Target, a cupin 2 conserved barrel domain protein: MHPGKQAVELCYSLAHAIVPVGETSLVHSLRTSEVYYILSGQAQMHIDDFAEFVVAGDAIYIPPNAKQFITNCGDEPLVFICIVDPAWRQEDETIFPR

Starting antibody Fv: VH: QVQLQESGPGLVKPSETLSLTCTVSGFSYSRYQWHWVRQAPGKGLEWLGVIRSSLSTSYNTPFTSRLTISVDTSKNQFSLKLSSVTAADTAVYYCARSGTGAIDHWGQGTLVTVSS VL: EIVLTQSPDFQSVTPKEKVTITCRASQSAVDFLHWYQQKPDQSPKLLIKHATTLESGIPSRFSGSGSGTDFTLTINSLEAEDAATYYCQQSFRRILTFGQGTKLEIK

Backbone model:
Amino acid sequence: MHPGKQAVELCYSLAHAIVPVGETSLVHSLRTSEVYYILSGQAQMHIDDFAEFVVAGDAIYIPPNAKQFITNCGDEPLVFICIVDPAWRQEDETIFPR
Amino acid sequence: QVQLQESGPGLVKPSETLSLTCTVSGFSYSRYQWHWVRQAPGKGLEWLGVIRSSLSTSYNTPFTSRLTISVDTSKNQFSLKLSSVTAADTAVYYCARSGTGAIDHWGQGTLVTVSS
Amino acid sequence: EIVLTQSPDFQSVTPKEKVTITCRASQSAVDFLHWYQQKPDQSPKLLIKHATTLESGIPSRFSGSGSGTDFTLTINSLEAEDAATYYCQQSFRRILTFGQGTKLEIK
Repeated sequence: MHPGKQAVELCYSLAHAIVPVGETSLVHSLRTSEVYYILSGQAQMHIDDFAEFVVAGDAIYIPPNAKQFITNCGDEPLVFICIVDPAWRQEDETIFPR
Repeated sequence: QVQLQESGPGLVKPSETLSLTCTVSGFSYSRYQWHWVRQAPGKGLEWLGVIRSSLSTSYNTPFTSRLTISVDTSKNQFSLKLSSVTAADTAVYYCARSGTGAIDHWGQGTLVTVSS
Repeated sequence: EIVLTQSPDFQSVTPKEKVTITCRASQSAVDFLHWYQQKPDQSPKLLIKHATTLESGIPSRFSGSGSGTDFTLTINSLEAEDAATYYCQQSFRRILTFGQGTKLEIK
């Protein structure tokens, strides 16, 4: 759910993400804060120079301007929810090569 | 300029608990992971386990029933306890650090001998 | 669990030669594969991280390549000080594993 794409009054955006087995999400940073909540699967969450193993039920806070990506290191699809506050905008995103 | 130093008894009797401590200079509340790795004489490296900044742990499968890794942030230390040791547990024990999965800092290692 | 198999187990080499050590993973480790050098009576030292990235302070004659299940450490123009045992290690899965090691000796 995104305030700019739907006629609702929200300060944040919510997205549902799926990362196939063995794949890695886009390497990027946002000028805003972000939370991932893992619904199923196992992954390594990379934030700046650190990586942590995460499983279903984990919530991950990603501070503003932190370089981030998540790699599915399990045997099934990684499914998680993303919350971006303030709501996601393309101009807030910086994309990096891996 | 992180330095890791293992300490503990060099001799442990069979069936007892091997207990080691790693003292970390420059320890911080960063998201590093703290590992124990051992090497039996003339053998390769064997990963034992890790404790993360979240205090979650992961242990290598053969050790899940015998191994405990813990941290004492007030002393900048993390520790290993391996219960019910046998001669097969004789090895050099290393403490180590990783950030992104690569182990970039290693202690000097301490030999622990399991013998009567 | 990902089993790492190195080849060869042992190699006797001459200075200035190009040396290649391989590491094969039983399942994909993507690029979460790292290389270490261990000299006698010393702690391991990180050489290459994430398959291809040279660790700061490591000589440029060392390089890494590969992804997935097949990885290679290359020493371009071997020096006498490179006599050591080399290990690969994966960090893709929750349980970390090392290869069995490759010992290089100078002729």

The site spans target Q44, H46, F50 to F53, T71 and N72 in strands, with D48, D49 and C73 to D75 in loops. It offers a mix of aromatic rings, acidic side chains and polar groups. Numbering runs sequentially along each chain.

All structures and binding changes here come from a model's predictions, and none is measured. Each candidate is built on the best design so far, called the reference, and compared with it.

We begin with heavy-chain Y32→F + light-chain S91→T + light-chain R93→N, in CDR-H1 and CDR-L3. The starting Fv has no reliable placement on the target, so its contacts are unknown. Per the model, the combination probably lowers affinity. It removes a hydroxyl and a positive charge and adds a methyl group, and the placement stays uncertain.

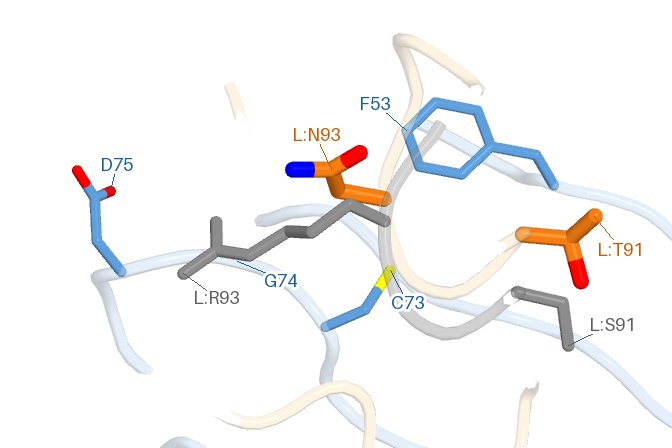
Light-chain R93→N and S91→T are shown near target F53, C73 and D75, with old side chains gray, new ones orange and target residues blue. Only one of the repeated predictions is pictured each time, with dashes for its possible hydrogen bonds; the text follows the consensus of the predictions, so the two can differ.

Heavy-chain Q33→M + S54→R + T100→V changes a polar residue in each heavy-chain CDR. This variant is predicted to bind more weakly than the reference. Methionine and valine give up side-chain hydrogen bonding, but without a settled pose we cannot assign the loss.

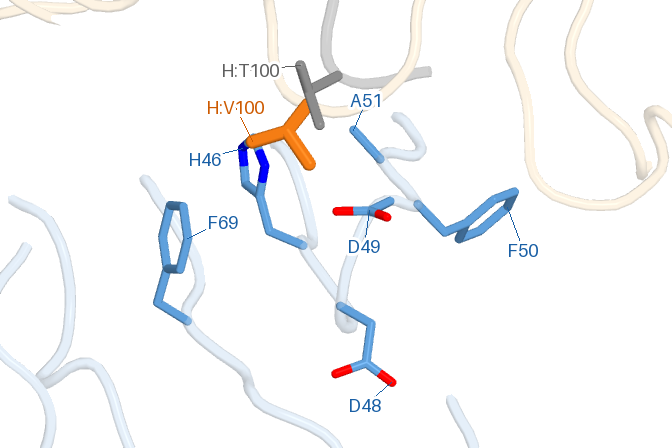
Heavy-chain T100→V is shown with target H46, D49, F50 and A51.

Heavy-chain R31→Y trades a flexible cation in CDR-H1 for an aromatic ring. In predicted binding, the advantage goes to the reference. No contacts can be read, though arginine plausibly suits this acidic surface better.

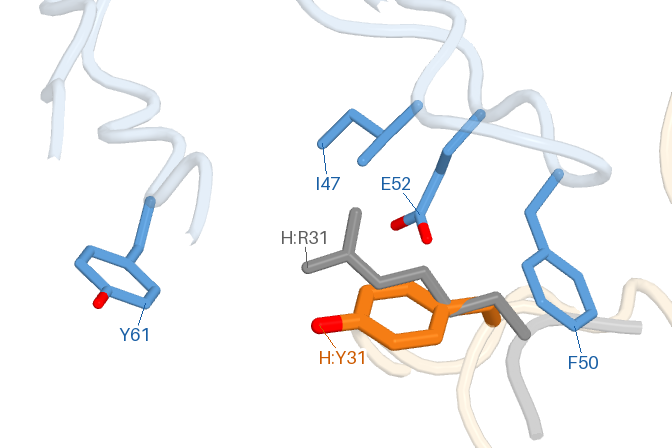
Heavy-chain R31→Y is shown with target I47, F50, E52 and Y61.

Light-chain S91→H puts an imidazole ring in place of a small hydroxyl in CDR-L3. The model suggests that affinity falls. Bulk may be the problem, but the complex is too uncertain to tell.

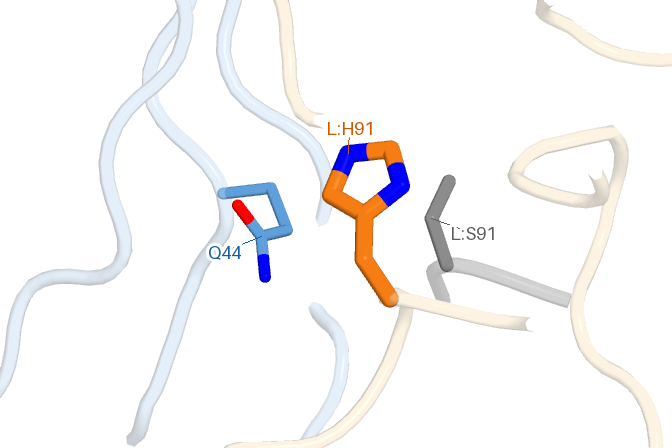
Light-chain S91→H is shown beside target Q44.

Heavy-chain T100→I + light-chain R94→Y makes CDR-H3 and CDR-L3 more hydrophobic. Binding is expected to be weaker than that of the reference. The added nonpolar surface does not settle the Fv onto the target.

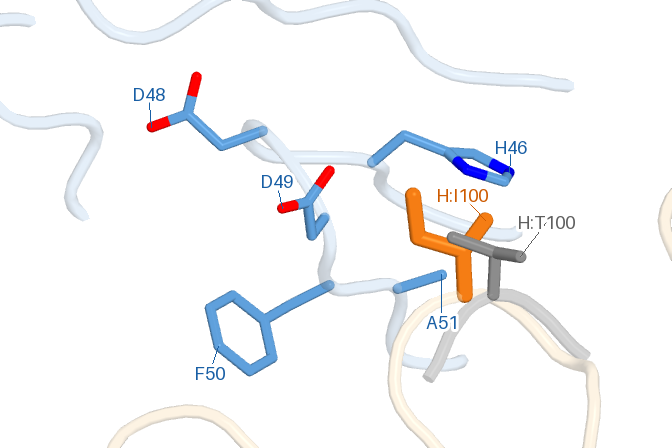
Heavy-chain T100→I is shown with target H46, D48, D49, F50 and A51.

Light-chain R93→A cuts a CDR-L3 arginine back to a methyl group. The computed comparison favors the reference, which is still the starting Fv. There is no dependable pose, but this lone replacement suggests that the arginine's charge or reach is useful.

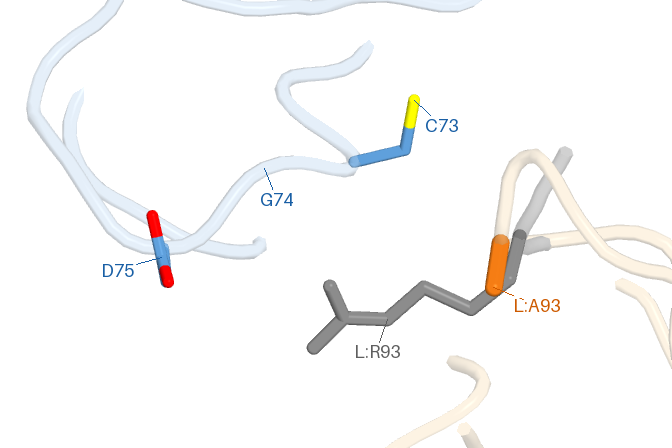
Light-chain R93→A is shown with target C73, G74 and D75.

Light-chain V30→K exchanges a short hydrophobic side chain in CDR-L1 for a long one ending in an amine. Per the model, it probably boosts affinity, and this candidate becomes the reference. The Fv now takes a defined position, with light-chain K30 hydrogen bonding to target T24 and the backbone of target G22. Valine's side chain can do neither, so a polar group likely suits this edge of the site.

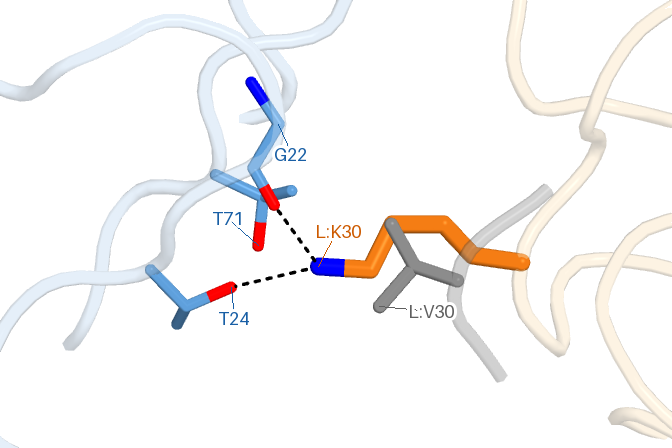
Light-chain V30→K is shown with target G22, T24 and T71.

Next is heavy-chain R31→S + light-chain R94→F. In the reference, heavy-chain R31 lies against target F50 and hydrogen bonds to the backbone of target Y61, while light-chain R94 rests on target F53. The variant is expected to bind far more weakly. Its pose is no longer defined. Serine is probably too short to reproduce arginine's packing, though the phenylalanine may share the blame.

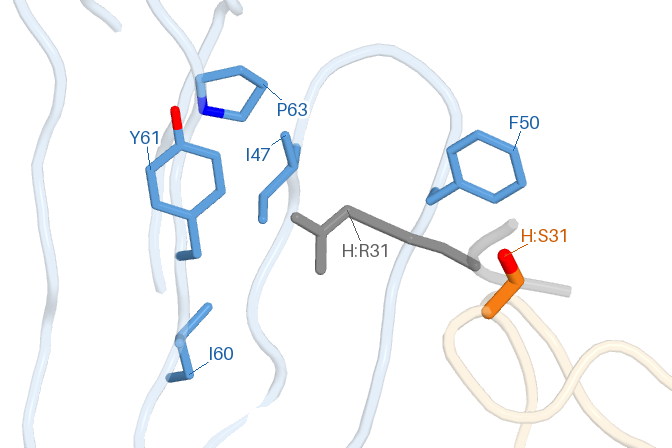
Heavy-chain R31→S is shown with target I47, F50 and Y61.

Heavy-chain R31→T + G99→Y alters the same CDR-H1 arginine and a CDR-H3 glycine whose backbone hydrogen bonds to that of target A51. The predicted advantage lies with the reference, by a wide margin. The model cannot place this candidate reliably. A tyrosine may crowd the close approach of the backbones, and threonine lacks arginine's reach.

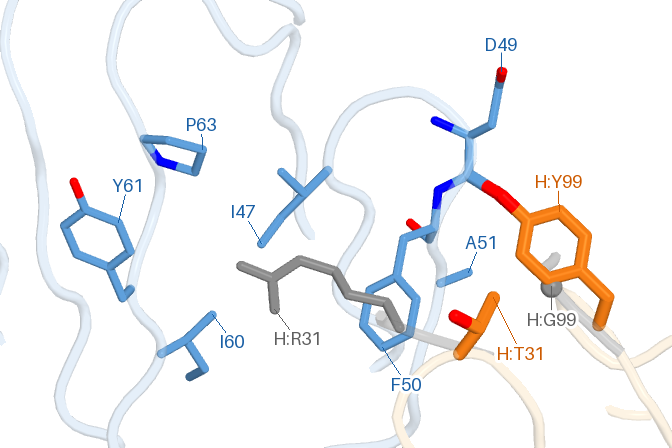
Heavy-chain R31→T and G99→Y are shown with target D49, F50, A51 and Y61.

Consider heavy-chain R52→F + light-chain K30→I + light-chain R94→N. Heavy-chain R52, in CDR-H2, lies across target E52 and F53; light-chain R94 also meets F53, and light-chain K30 bonds to target G22 and T24. The model indicates that affinity probably drops. The pose becomes uncertain, perhaps because isoleucine returns a valine-like side chain to CDR-L1, or because a cation is lost beside target E52.

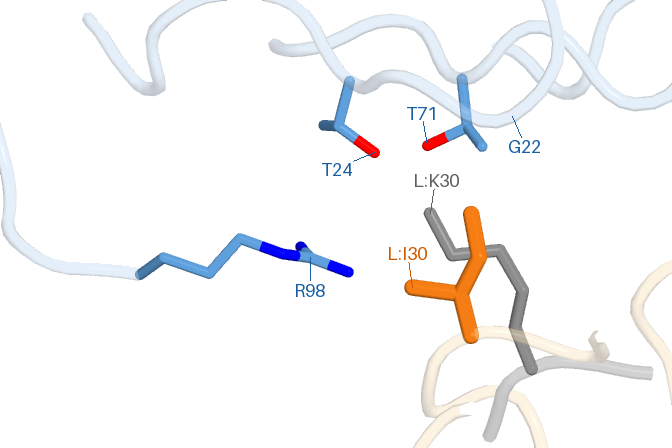
Light-chain K30→I is shown with target G22, T24 and T71.

Heavy-chain R31→Y + R52→K + S53→G replaces the arginines that cover target F50, E52 and F53, along with a CDR-H2 serine that hydrogen bonds to target E52. Much weaker binding than the reference is expected. No clear placement survives. Lysine keeps the charge but lacks the flat guanidinium group, glycine has no hydroxyl, and the tyrosine is already disfavored alone in the starting Fv, so each could contribute.

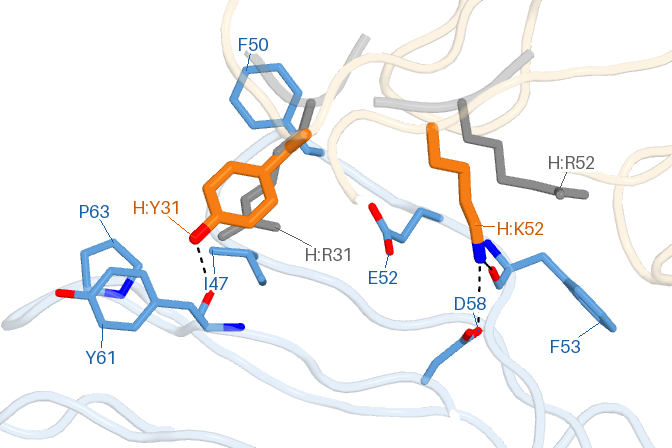
Heavy-chain R31→Y and R52→K are shown with target F50, E52, F53 and Y61.

Heavy-chain G99→P changes only the glycine that pairs with the backbone of target A51. Here the predicted advantage goes to the variant, the new reference. Proline keeps the backbone hydrogen bond and adds packing against target F50. Nearby, heavy-chain T100 gains contact with target A51, while heavy-chain S53 loses a hydrogen bond to target E52. The compact ring probably supplies nonpolar surface and stiffens the loop where a tyrosine may be too large.

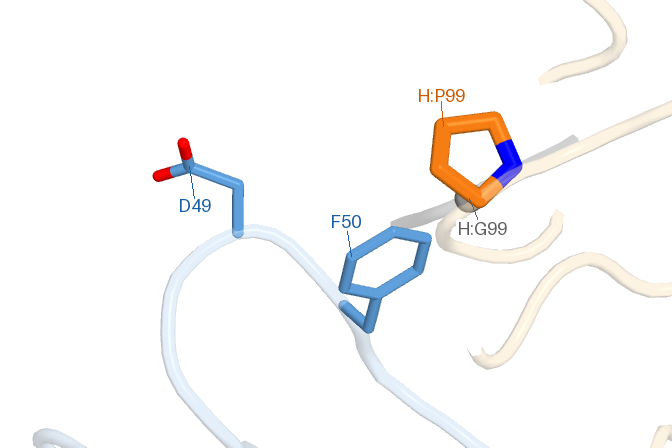
Heavy-chain G99→P is shown with target D49 and F50.

Heavy-chain R52→E + T100→W replaces the arginine over target E52 and F53 and the threonine against target F50 and A51. Per the model, affinity probably falls sharply. The Fv loses its defined position. Glutamate may be repelled by target E52, and tryptophan may not fit the threonine's space.

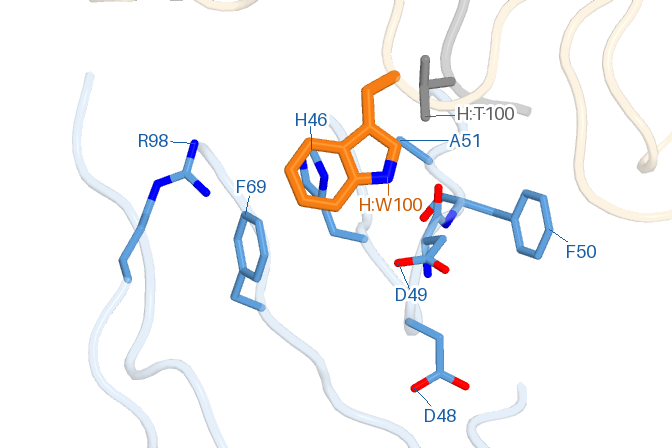
Heavy-chain T100→W is shown with target H46, D49, F50 and A51.

Now take heavy-chain R31→V + heavy-chain S53→W + light-chain R93→Q. Heavy-chain R31 contacts target I47, F50 and Y61, and heavy-chain S53 only grazes target E52. Light-chain R93 hydrogen bonds to the backbone of target C73 and forms a salt bridge with target D75. This variant is predicted to bind far more weakly than the reference. Its contacts cannot be resolved, but glutamine cannot form a salt bridge, and the size changes in the heavy chain may add to the cost.

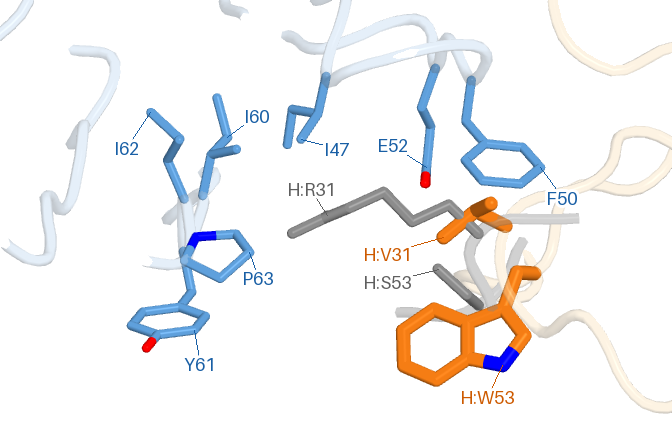
Heavy-chain R31→V and S53→W are shown with target I47, F50, E52 and Y61.

In heavy-chain I103→A + light-chain K30→N + light-chain R93→K, the outgoing CDR-H3 isoleucine has no lasting target contact. The outgoing lysine meets target G22, T24 and T71, and the arginine holds target C73 and D75. Computed binding favors the variant, and all three replacements carry forward. Light-chain K93 preserves both the hydrogen bond and the salt bridge, light-chain N30 merely brushes target G22 and T71, and heavy-chain A103 stays off the interface. These contacts do not explain the gain.

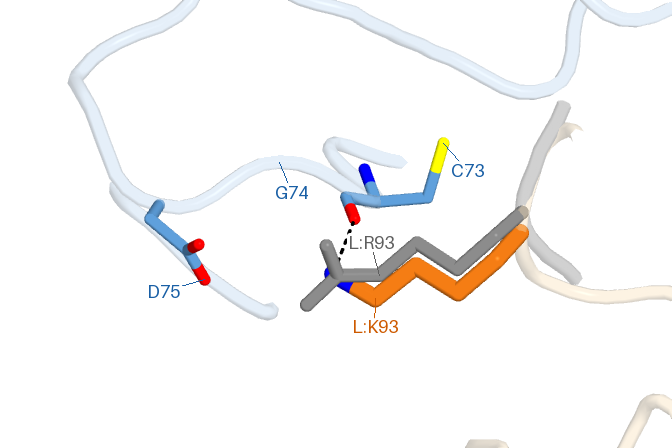
Light-chain R93→K is shown with target C73, G74 and D75.

Light-chain F92→L replaces a CDR-L3 residue whose ring covers target T71 and C73 and whose backbone bonds to target Q44. The model suggests lower affinity. Leucine keeps the backbone bond and the contact with target C73 but loses target T71. Light-chain F32 picks up T71 and light-chain N30 bonds to the backbone of target G22, yet these apparently do not make up for the broad aromatic face.

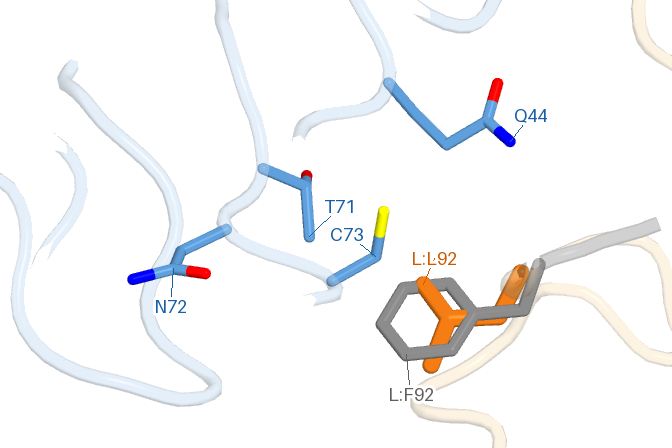
Light-chain F92→L is shown with target Q44, T71, N72 and C73.

Heavy-chain R31→E + T100→V reverses the charge of the residue touching target I47, F50 and Y61 and removes the hydroxyl from the one against target F50 and A51. Binding is expected to be far weaker than that of the reference. The glutamate only skims target D49 and F50, and the valine sits against D49. Heavy-chain Y32 and P99 both leave target F50, and the backbone bond to target A51 breaks. New contacts with target E52, G22 and T71 do not compensate. Repulsion near target D49 is a plausible cause, although the valine may contribute.

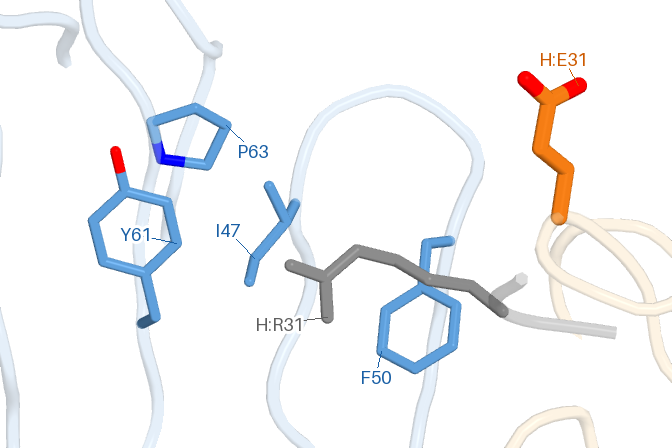
Heavy-chain R31→E is shown with target I47, F50, Y61 and P63.

Heavy-chain Y29→D + light-chain R94→E puts acids in place of a CDR-H1 tyrosine with no persistent target contact and the arginine resting on target F53. The predicted advantage goes to the variant, which becomes the reference. Heavy-chain D29 now touches target F50, and light-chain E94 still lies against target F53, suggesting that this contact needs no positive charge. Heavy-chain S53 regains its bond to target E52, while heavy-chain R31 lets go of target I47 and Y61. Neither replacement can be credited alone.

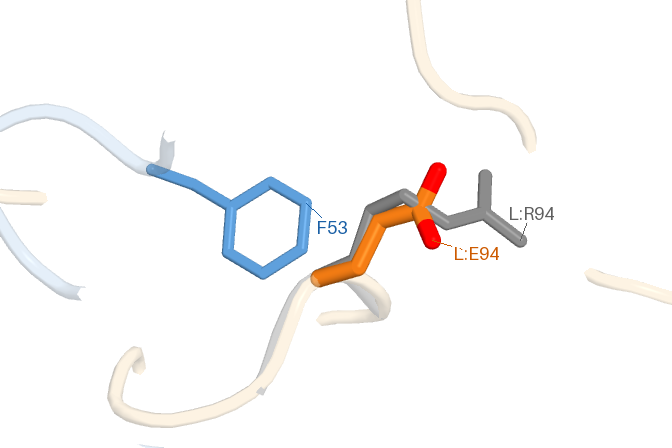
Light-chain R94→E is shown beside target F53.

This candidate is the best overall and is predicted to bind far better than the start. It carries heavy-chain Y29→D + G99→P + I103→A and light-chain V30→N + R93→K + R94→E.

Final Fv: VH: QVQLQESGPGLVKPSETLSLTCTVSGFSDSRYQWHWVRQAPGKGLEWLGVIRSSLSTSYNTPFTSRLTISVDTSKNQFSLKLSSVTAADTAVYYCARSPTGAADHWGQGTLVTVSS VL: EIVLTQSPDFQSVTPKEKVTITCRASQSANDFLHWYQQKPDQSPKLLIKHATTLESGIPSRFSGSGSGTDFTLTINSLEAEDAATYYCQQSFKEILTFGQGTKLEIK

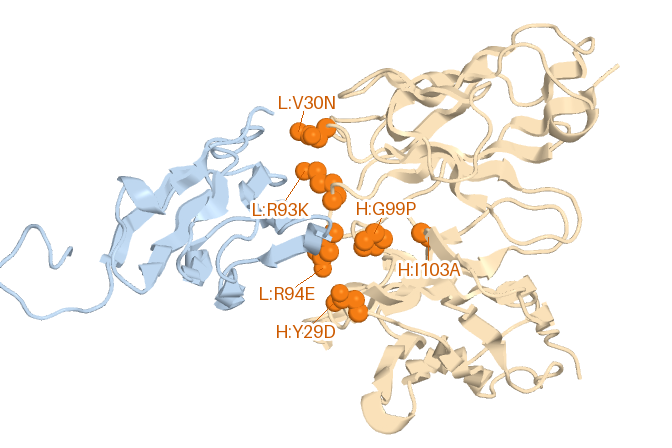
The whole final complex is shown with the target pale blue, the binder pale orange and the side chains that differ from the start as orange spheres.

What does this target want from a binder? The predictions favor a heavy chain gathered around target F50 and A51. Heavy-chain D29, R31, Y32, P99 and T100 surround the ring, while heavy-chain Q33 and P99 hydrogen bond to the A51 backbone. Single replacements support proline over glycine at heavy-chain 99 and arginine over tyrosine at heavy-chain 31. Further along the strand, heavy-chain R52 covers target E52 and F53, and heavy-chain S53 and S54 offer small hydroxyl side chains to E52.

On the light chain, the predictions favor a polar residue at 30, a small one at 91, an aromatic ring at 92 over target T71 and C73, and a cation at 93 facing target D75. Light-chain F32 adds packing against target Q44, H46 and A51, and light-chain 94 can meet target F53 with a long side chain of either charge.

The predictions argue against neutralizing light-chain 93 or trading the ring at light-chain 92 for leucine. They also disfavor short or acidic residues at heavy-chain 31, loss of heavy-chain R52, a large ring at heavy-chain 99 and more hydrophobic residues at heavy-chain 100, though these warnings rest on combined replacements and are less certain.